The starting design is an antibody Fv against a putative RelE/StbE family addiction module toxin from Magnetofaba australis. Numbering runs sequentially along the target, the heavy chain (HC) and the light chain (LC).

Target: MIVKWLDSAIADLAEIRTYIAQDNPDAASMVADRIVQITDHLKDYPNIGKTSQISNARELVIAGIPYKLVYRVTSNTVEILTVFHTSRKPNP

Starting design: VH: QVKLVESGGGVVQPGRSLRLSCEASGFTFKNYNMHWVRQAPGKGLEWVAVIEFVKSQKYYADSVKGRFTISRDNSKNTVFMQMDSLRAEDTAVYYCHRDDFFDPDDPSYWGQGTLVTVSS VL: DIQMTQSPSTLSASVGDRVTITCRASQFIQDLLAWYQQKPGKAPKLLIYKASDLQSGVPSRFSGSGSETHFTLTISSLQPDDVATYYCQESEENPLTFGQGTKVEIK

Folding the sequences together gives this model.
Amino acid sequence: MIVKWLDSAIADLAEIRTYIAQDNPDAASMVADRIVQITDHLKDYPNIGKTSQISNARELVIAGIPYKLVYRVTSNTVEILTVFHTSRKPNP
Amino acid sequence: QVKLVESGGGVVQPGRSLRLSCEASGFTFKNYNMHWVRQAPGKGLEWVAVIEFVKSQKYYADSVKGRFTISRDNSKNTVFMQMDSLRAEDTAVYYCHRDDFFDPDDPSYWGQGTLVTVSS
Amino acid sequence: DIQMTQSPSTLSASVGDRVTITCRASQFIQDLLAWYQQKPGKAPKLLIYKASDLQSGVPSRFSGSGSETHFTLTISSLQPDDVATYYCQESEENPLTFGQGTKVEIK
């Protein structure tokens, strides 16, 4: 399994880093590292996230930080679609 | 070497206030979420509040919303809980708790607890 | 909010017995479940995190399994030192929720 980050997810990660770094640059790096680290976990456990309302996608809560991943599993690829803050309300 | 020490518990009448403190050492305090967990005598564990290291975001159990306020001072490595409008059902040992971040060599840590008794 | 239901509430077994405690979540929680051991007058001690990962220094007779909504803690051969109350806790969303506890006793 390989991990592919869509451009939207890369932009989300950059925004998260910038937002946190305003107050705590060390925490920004730590949060970013954990988000990337959990994508390696998805290589071994691609179905651990719950099924999403988005077709063929899953959502993963990242423990210890207030962020979720949305991802899709294909035959050989885990695609990271977006990363967002868990306190935000998604549109129906 | 991680150490959490709670203080500020005591006996108070209903409707009064207390402020709990938890002093932390042995880790980079500003980079961790800090929780309060309570246990009424003879009862189970009840999560009370968290203050996250990301933007100091705060969350509370429904049973304490509007009465309790969690806060932190990163310069003093201390987390606080201001408890207003105390009720008899708030009687418990209050634990300060630091989550691990899924690092197997960095377990979760708990303080010794501080007893709050609310009675007439 | 997520409800965590443990069973049984109390369990009596003999030394050497295999002991199983279950925890059910009211909704999907991934593998974001921890098991704690608490002895009287002491703070809780972490045994298992991520449903099945054994915390450093915990005896190998403890194991965890499960995912999604059904989880188990197993003690393969009960020892006198294992007399305690055991709690599960979810870490999927705030407010974080503990199960009501399972008291394990020796017959």
């Amino acid at each position: 399994m390989i991990v592919k980050w869509l451009d939207s997810a890369i932009a989300d990660l950059a925004e998260i880093r910038t937002y946190i770094a305003q107050d705590n640059p060390d925490a920004a790096s730590m949060v970013a590292d954990r988000i990337v680290q959990i994508t390696d976990h998805l290589k071994d456990y691609p179905n651990i996230g719950k099924t999403s309302q988005i077709s063929n996608a899953r959502e993963l809560v990242i423990a210890g930080i207030p962020y979720k991943l949305v991802y899709r599993v294909t035959s050989n690829t885990v695609e990271i679609l977006t990363v967002f803050h868990t306190s935000r309300k998604p549109n129906p | 070497q991680v150490k959490l020490v709670e203080s500020g518990g005591g006996v108070v009448q209903p409707g009064r206030s207390l402020r709990l403190s938890c002093e932390a050492s042995g880790f980079t305090f500003k980079n961790y979420n800090m929780h309060w967990v309570r246990q009424a005598p003879g009862k189970g564990l009840e999560w009370v509040a968290v203050i996250e290291f990301v933007k100091s975001q705060k969350y509370y159990a429904d049973s304490v919303k509007g009465r309790f306020t969690i806060s932190r001072d990163n310069s003093k490595n201390t987390v606080f809980m201001q408890m207003d409008s105390l009720r008899a059902e708030d009687t418990a040992v209050y634990y300060c708790h630091r989550d691990d971040f899924f690092d197997p060599d960095d377990p979760s840590y708990w303080g010794q607890g501080t007893l709050v008794t609310v009675s007439s | 909010d997520i409800q965590m239901t443990q069973s049984p509430s109390t369990l009596s077994a003999s030394v050497g017995d295999r002991v199983t405690i279950t925890c059910r979540a009211s909704q999907f929680i991934q593998d974001l479940l921890a098991w704690y051991q608490q002895k009287p007058g002491k703070a809780p001690k972490l045994l298992i995190y991520k449903a099945s990962d054994l915390q450093s220094g915990v005896p190998s007779r403890f194991s965890g399994s499960g995912s999604e909504t059904h989880f188990t803690l197993t003690i393969s051969s009960l020892q006198p030192d294992d007399v305690a109350t055991y709690y599960c806790q979810e870490s999927e969303e705030n407010p974080l929720t503990f199960g009501q506890g399972t008291k394990v006793e020796i017959k």

HC CDR-H2 lies against two target helices and a neighboring loop, with Phe53 and Val54 making hydrophobic contacts and Lys55 forming a salt bridge to target Asp23. In CDR-H1, Asn31 and Asn33 contribute hydrogen bonds. The LC gathers around target Val61 and reaches the loop from Ile48 to Lys50. All structures and binding outcomes here come from computational prediction, not measurement.

## Variant 1: LC Q30F

LC Q30F is predicted to be very harmful relative to the starting design. Gln30, in CDR-L1, rests against target Leu60 and Val61 and hydrogen bonds to the Val61 backbone. With phenylalanine, the Fv cannot be placed reliably. The ring is bulkier and has no polar group, so it probably cannot satisfy this stretch of strand.

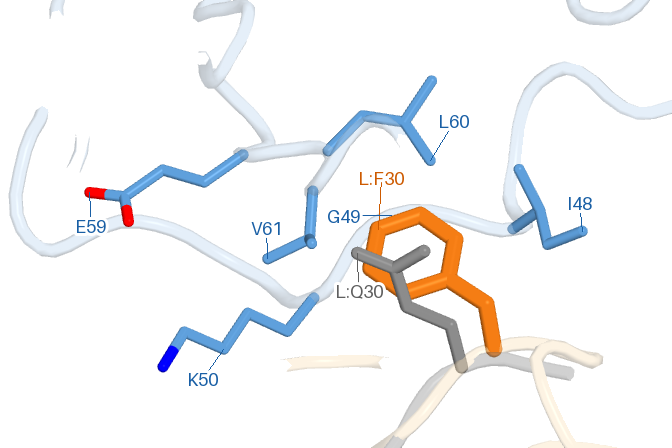
LC Q30F laid onto the earlier pose near target Leu60 and Val61, with the old side chain gray, the new one orange and target residues blue. Only one of the repeated predictions is pictured each time, with dashes for its possible hydrogen bonds; the text goes by what most predictions agree on, which may be fewer bonds.

## Variant 2: HC Y59S

The prediction for HC Y59S is harmless, with no real gain. Tyr59, in CDR-H2, only grazes target His85, and serine makes no lasting contact. The pose shifts and LC Leu32 leaves target Ala63, apparently at little cost. Tyr59 stays.

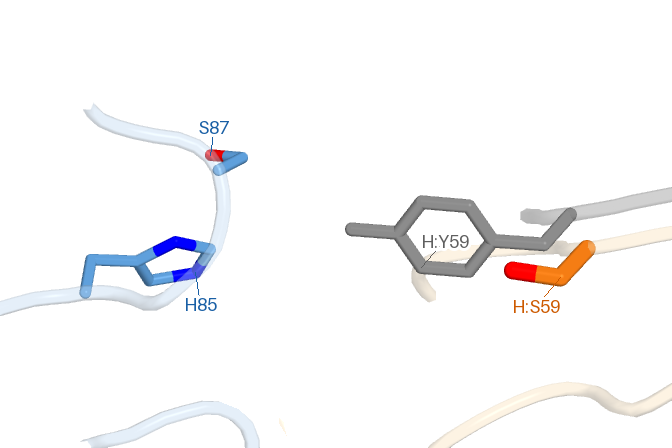
HC Y59S with target His85 and Ser87.

## Variant 3: HC N33Q

HC N33Q is predicted to be severely harmful. Asn33 hydrogen bonds to the backbone of target Gly64, and glutamine leaves the complex without a dependable pose. The amide is the same but sits one carbon farther out, which suggests that reach matters here.

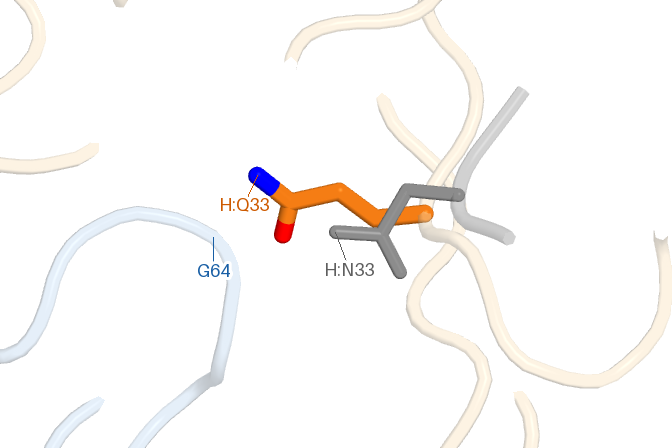
HC N33Q with target Gly64.

## Variant 4: LC D31T

In CDR-L1, LC D31T is predicted to be harmful. Asp31 lies against target Ile48, whereas threonine only brushes it. The branched side chain may fit less well, though this small contact change doesn't fully explain the result.

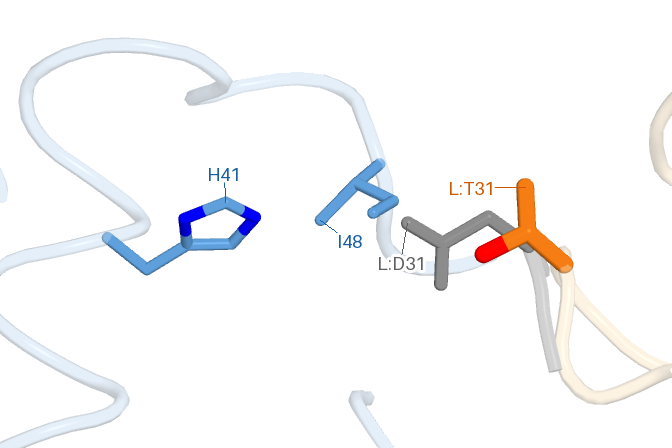
LC D31T with target His41 and Ile48.

## Variant 5: HC N33D

HC N33D comes out as very harmful in the prediction. The pose that held the hydrogen bond to target Gly64 gives way to an uncertain placement. Aspartate is about the size of asparagine, but it is charged and normally cannot donate a hydrogen bond, so correct length alone seems insufficient.

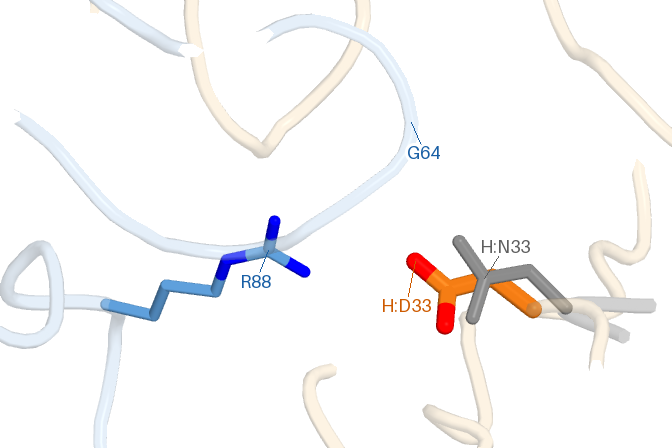
HC N33D with target Gly64 and Arg88.

## Variant 6: LC L32V

Shortening a CDR-L1 side chain with LC L32V is predicted to be harmful. Leu32 spans target Val61 and Ala63, while valine reaches only Ala63. The likely cost is lost hydrophobic cover over Val61.

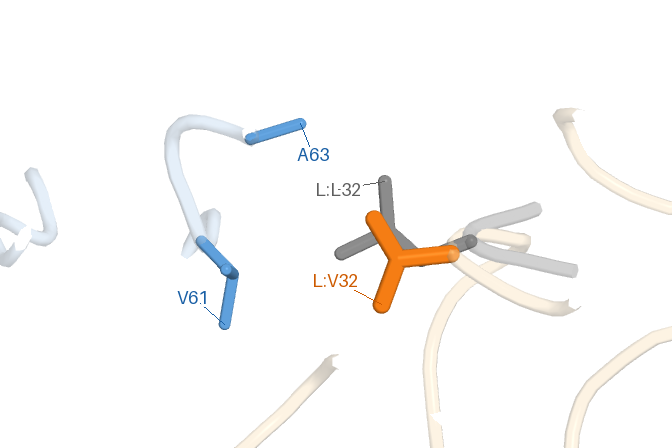
LC L32V with target Val61 and Ala63.

## Variant 7: HC N33L

HC N33L is predicted to be strongly harmful. Leucine loses the backbone hydrogen bond and only skims target Gly64 and Pro66. The pose shifts, bringing HC Asn31 to target Ala27, HC Phe53 to Pro66, and HC Glu52 into a hydrogen bond with His85, but these do not compensate. Taken together, the substitutions at 33 point to a need for a short, neutral amide.

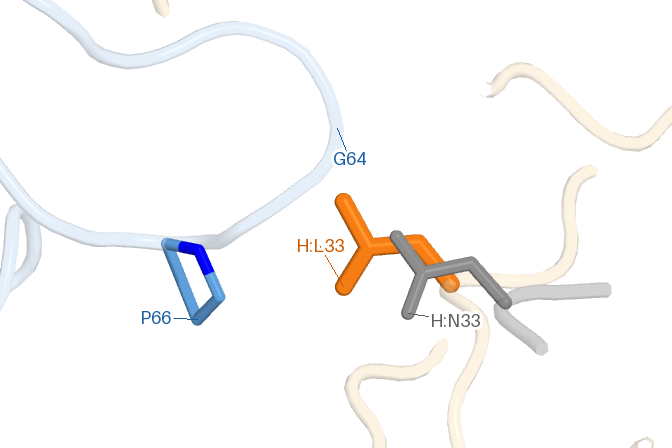
HC N33L with target Gly64 and Pro66.

## Variant 8: HC Q57E

HC Q57E is predicted to be helpful. Gln57, in CDR-H2, has no consistent partner, whereas glutamate hydrogen bonds to target His85. A carboxylate is a strong acceptor for a histidine NH, which plausibly explains the gain. This becomes the best design so far.

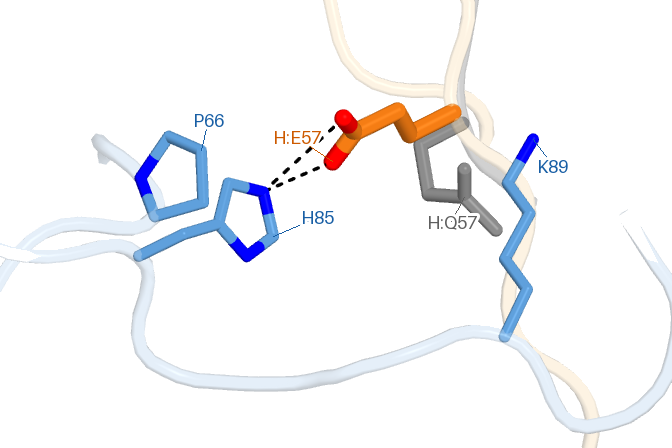
HC Q57E with target Pro66, His85 and Lys89.

## Variant 9: HC E52M

Added on top of Q57E, HC E52M is predicted to be helpful. By now Glu52 makes only glancing contact with target Pro66. Methionine settles against both Ile65 and Pro66, and HC Glu57 also comes to rest on Pro66. A flexible, nonpolar chain probably suits this greasy loop better than a charge does. The mutation is carried forward.

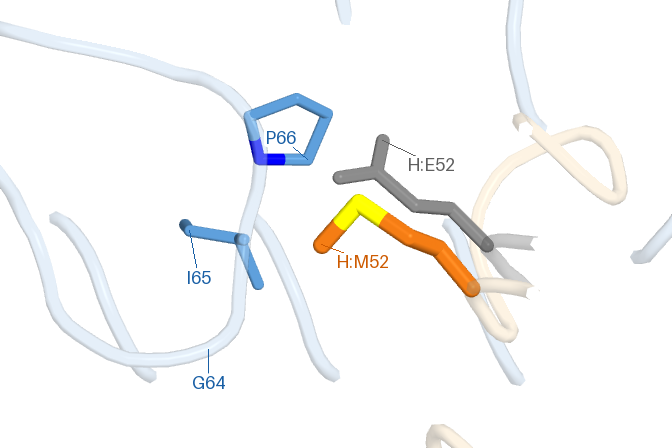
HC E52M with target Gly64, Ile65 and Pro66.

## Variant 10: LC D53S

LC D53S is predicted to be harmless, about level with the best design so far. Neither aspartate nor serine at this CDR-L2 position holds a contact with the target, so there is little to gain or lose. Asp53 is retained.

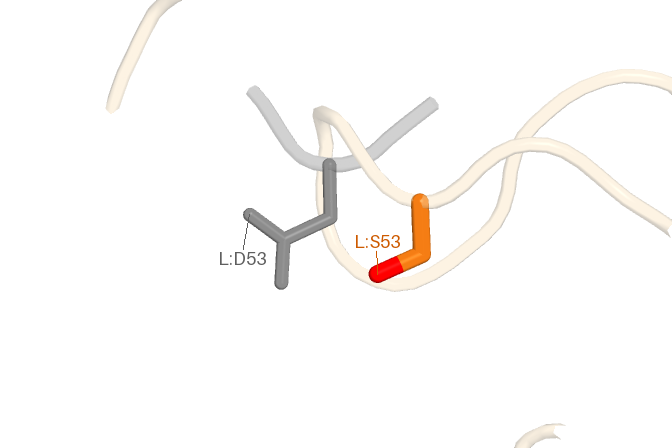
LC D53S, with no target residue close enough to be drawn.

## Variant 11: HC V54W

The prediction for HC V54W is harmful. Val54 touches target Ile20 and Pro66. Tryptophan adds Val31 and Ile65, and HC Lys55 picks up hydrogen bonds to target Gln22 and Asp23. However, HC Met52 loses Ile65 and HC Glu57 loses Pro66, so the large indole may be crowding out its own neighbors.

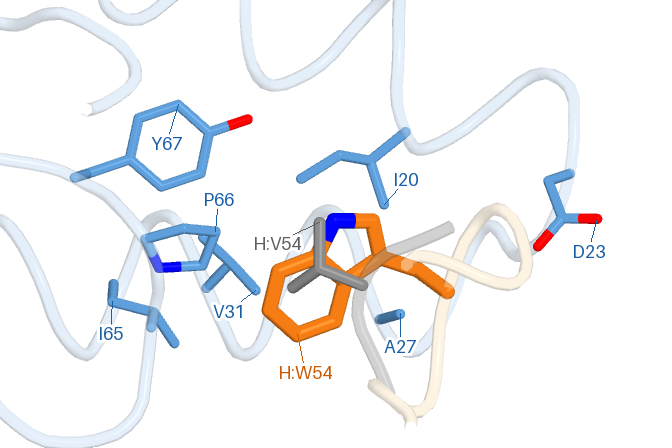
HC V54W with target Ile20, Val31, Ile65 and Pro66.

## Variant 12: HC E57T

HC E57T is predicted to be harmful. Threonine still lies against target Pro66 but loses glutamate's contact and hydrogen bond with His85, presumably because it is too short. A new hydrogen bond from HC Tyr59 to target Thr86 doesn't make up the difference. Of the residues tried here, only glutamate engages His85, and it stays.

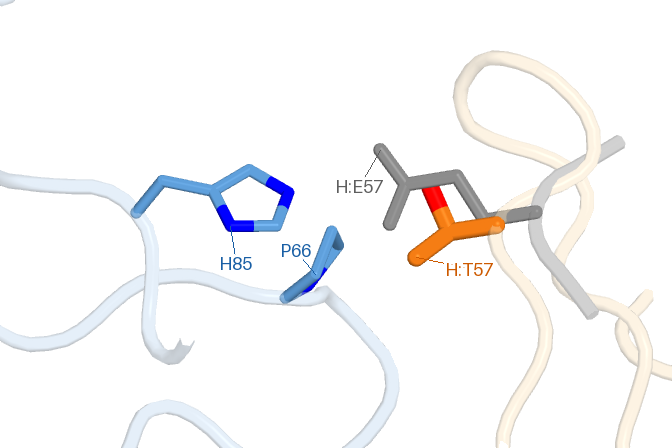
HC E57T with target Pro66 and His85.

## Variant 13: HC F53V

Replacing the ring through HC F53V is predicted to be harmful. Phe53 bridges target Ala27 and Val31 in a helix and Ile65 in the loop. Valine keeps only Ala27, probably leaving a hydrophobic hollow underfilled. LC Glu93 gains a contact with target Val61, without rescuing the variant.

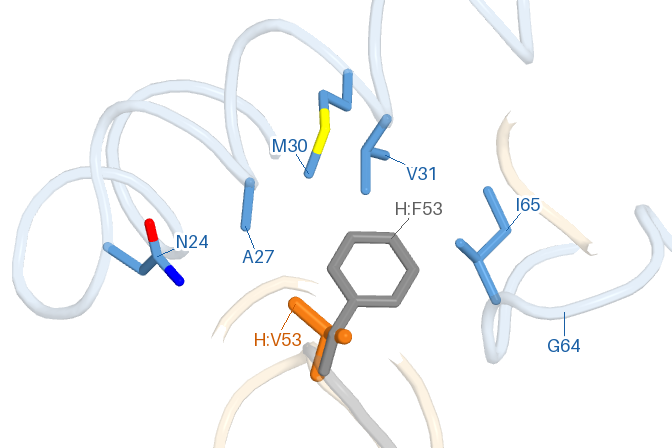
HC F53V with target Ala27, Val31 and Ile65.

## Variant 14: LC E92Y

In CDR-L3, LC E92Y is predicted to be helpful. Both glutamate and tyrosine lie against target Val61, so the contacts alone don't explain the gain. An aromatic face may simply cover valine better than an acidic side chain can. Tyr92 joins HC Met52 and Glu57 in the best design so far.

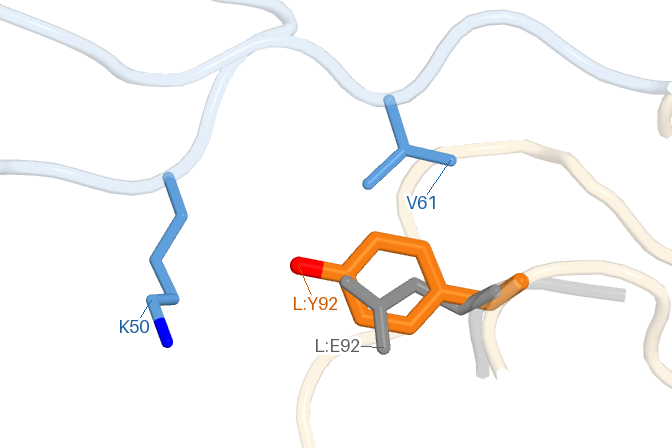
LC E92Y with target Lys50 and Val61.

## Variant 15: LC L32M

LC L32M is predicted to be harmless but brings no advantage. Methionine spans target Val61 and Ala63 just as leucine does. Set beside the valine result, this suggests that nonpolar reach matters more than exact shape. Leu32 is kept.

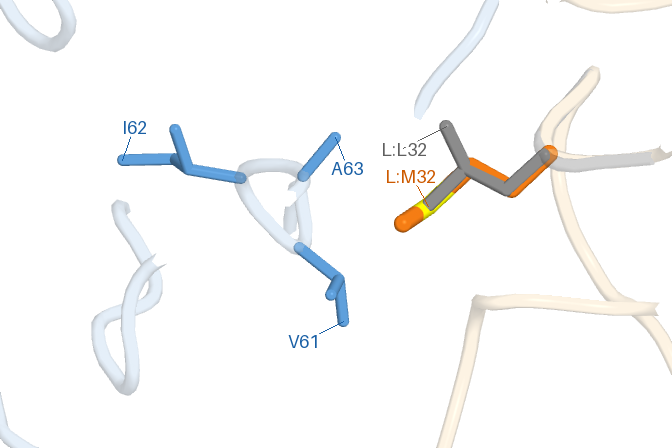
LC L32M with target Val61, Ile62 and Ala63.

## Variant 16: HC V54F

For HC V54F, the prediction is harmless, with no net change. Phenylalanine keeps target Ile20 and Pro66 and adds Tyr19, Ile65 and Tyr67. Hydrogen bonds appear from the HC Lys30 and Phe53 backbones to target Asn24, and from HC Lys55 to Gln22. In exchange, HC Asn31 loses target Met30, Met52 loses Ile65, and Lys55 loses its bond to the Tyr19 backbone. The changes seem to cancel, and unlike tryptophan, this smaller ring leaves HC Glu57 on Pro66. Val54 stays.

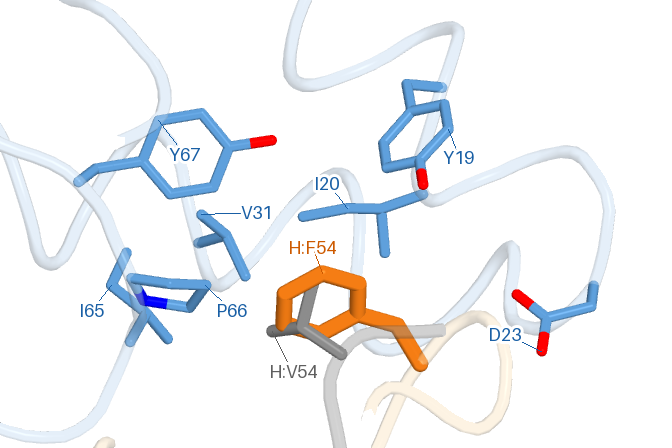
HC V54F with target Tyr19, Ile20, Ile65, Pro66 and Tyr67.

## The resulting design

The best design overall is variant 14, carrying HC E52M, HC Q57E and LC E92Y. It is predicted to bind far better than the start, with a confidently modelled interface.

Final design: VH: QVKLVESGGGVVQPGRSLRLSCEASGFTFKNYNMHWVRQAPGKGLEWVAVIMFVKSEKYYADSVKGRFTISRDNSKNTVFMQMDSLRAEDTAVYYCHRDDFFDPDDPSYWGQGTLVTVSS VL: DIQMTQSPSTLSASVGDRVTITCRASQFIQDLLAWYQQKPGKAPKLLIYKASDLQSGVPSRFSGSGSETHFTLTISSLQPDDVATYYCQESYENPLTFGQGTKVEIK

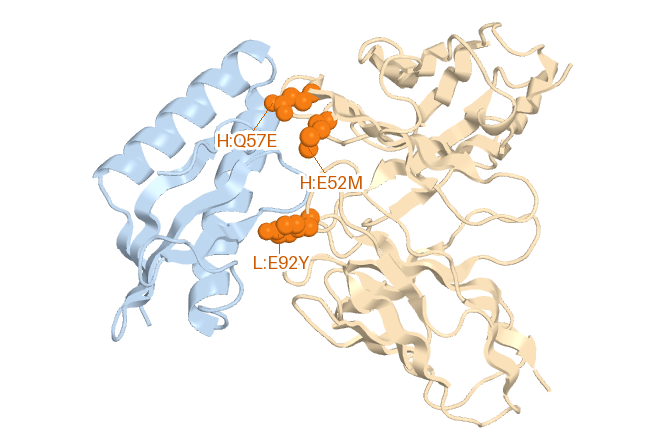
The whole final complex, with the target pale blue, the binder pale orange and side chains that differ from the start as orange spheres.

## What this target wants

The predictions favor nonpolar cover on two patches. Around target Val31, Ile65 and Pro66, that means a large ring at HC 53, methionine at HC 52 and a hydrophobe smaller than tryptophan at HC 54. Around target Val61, it means leucine or methionine at LC 32 and tyrosine over glutamate at LC 92.

They also favor well-placed polar groups: HC Asn33 for the target Gly64 backbone, LC Gln30 for the Val61 backbone and HC Glu57 for His85. In the final model, HC Lys30 also pairs with target Asp26, and CDR-H3 meets target Arg34 through Asp100 and Phe102, though none of these positions was varied.

On these predictions, avoid replacing HC Asn33, putting phenylalanine at LC 30 or threonine at LC 31, and shortening HC 53, HC 57 or LC 32. HC 59 and LC 53 tolerate serine. Extra bulk at HC 54 brings no predicted benefit, apparently because its new contacts come at the expense of its neighbors'.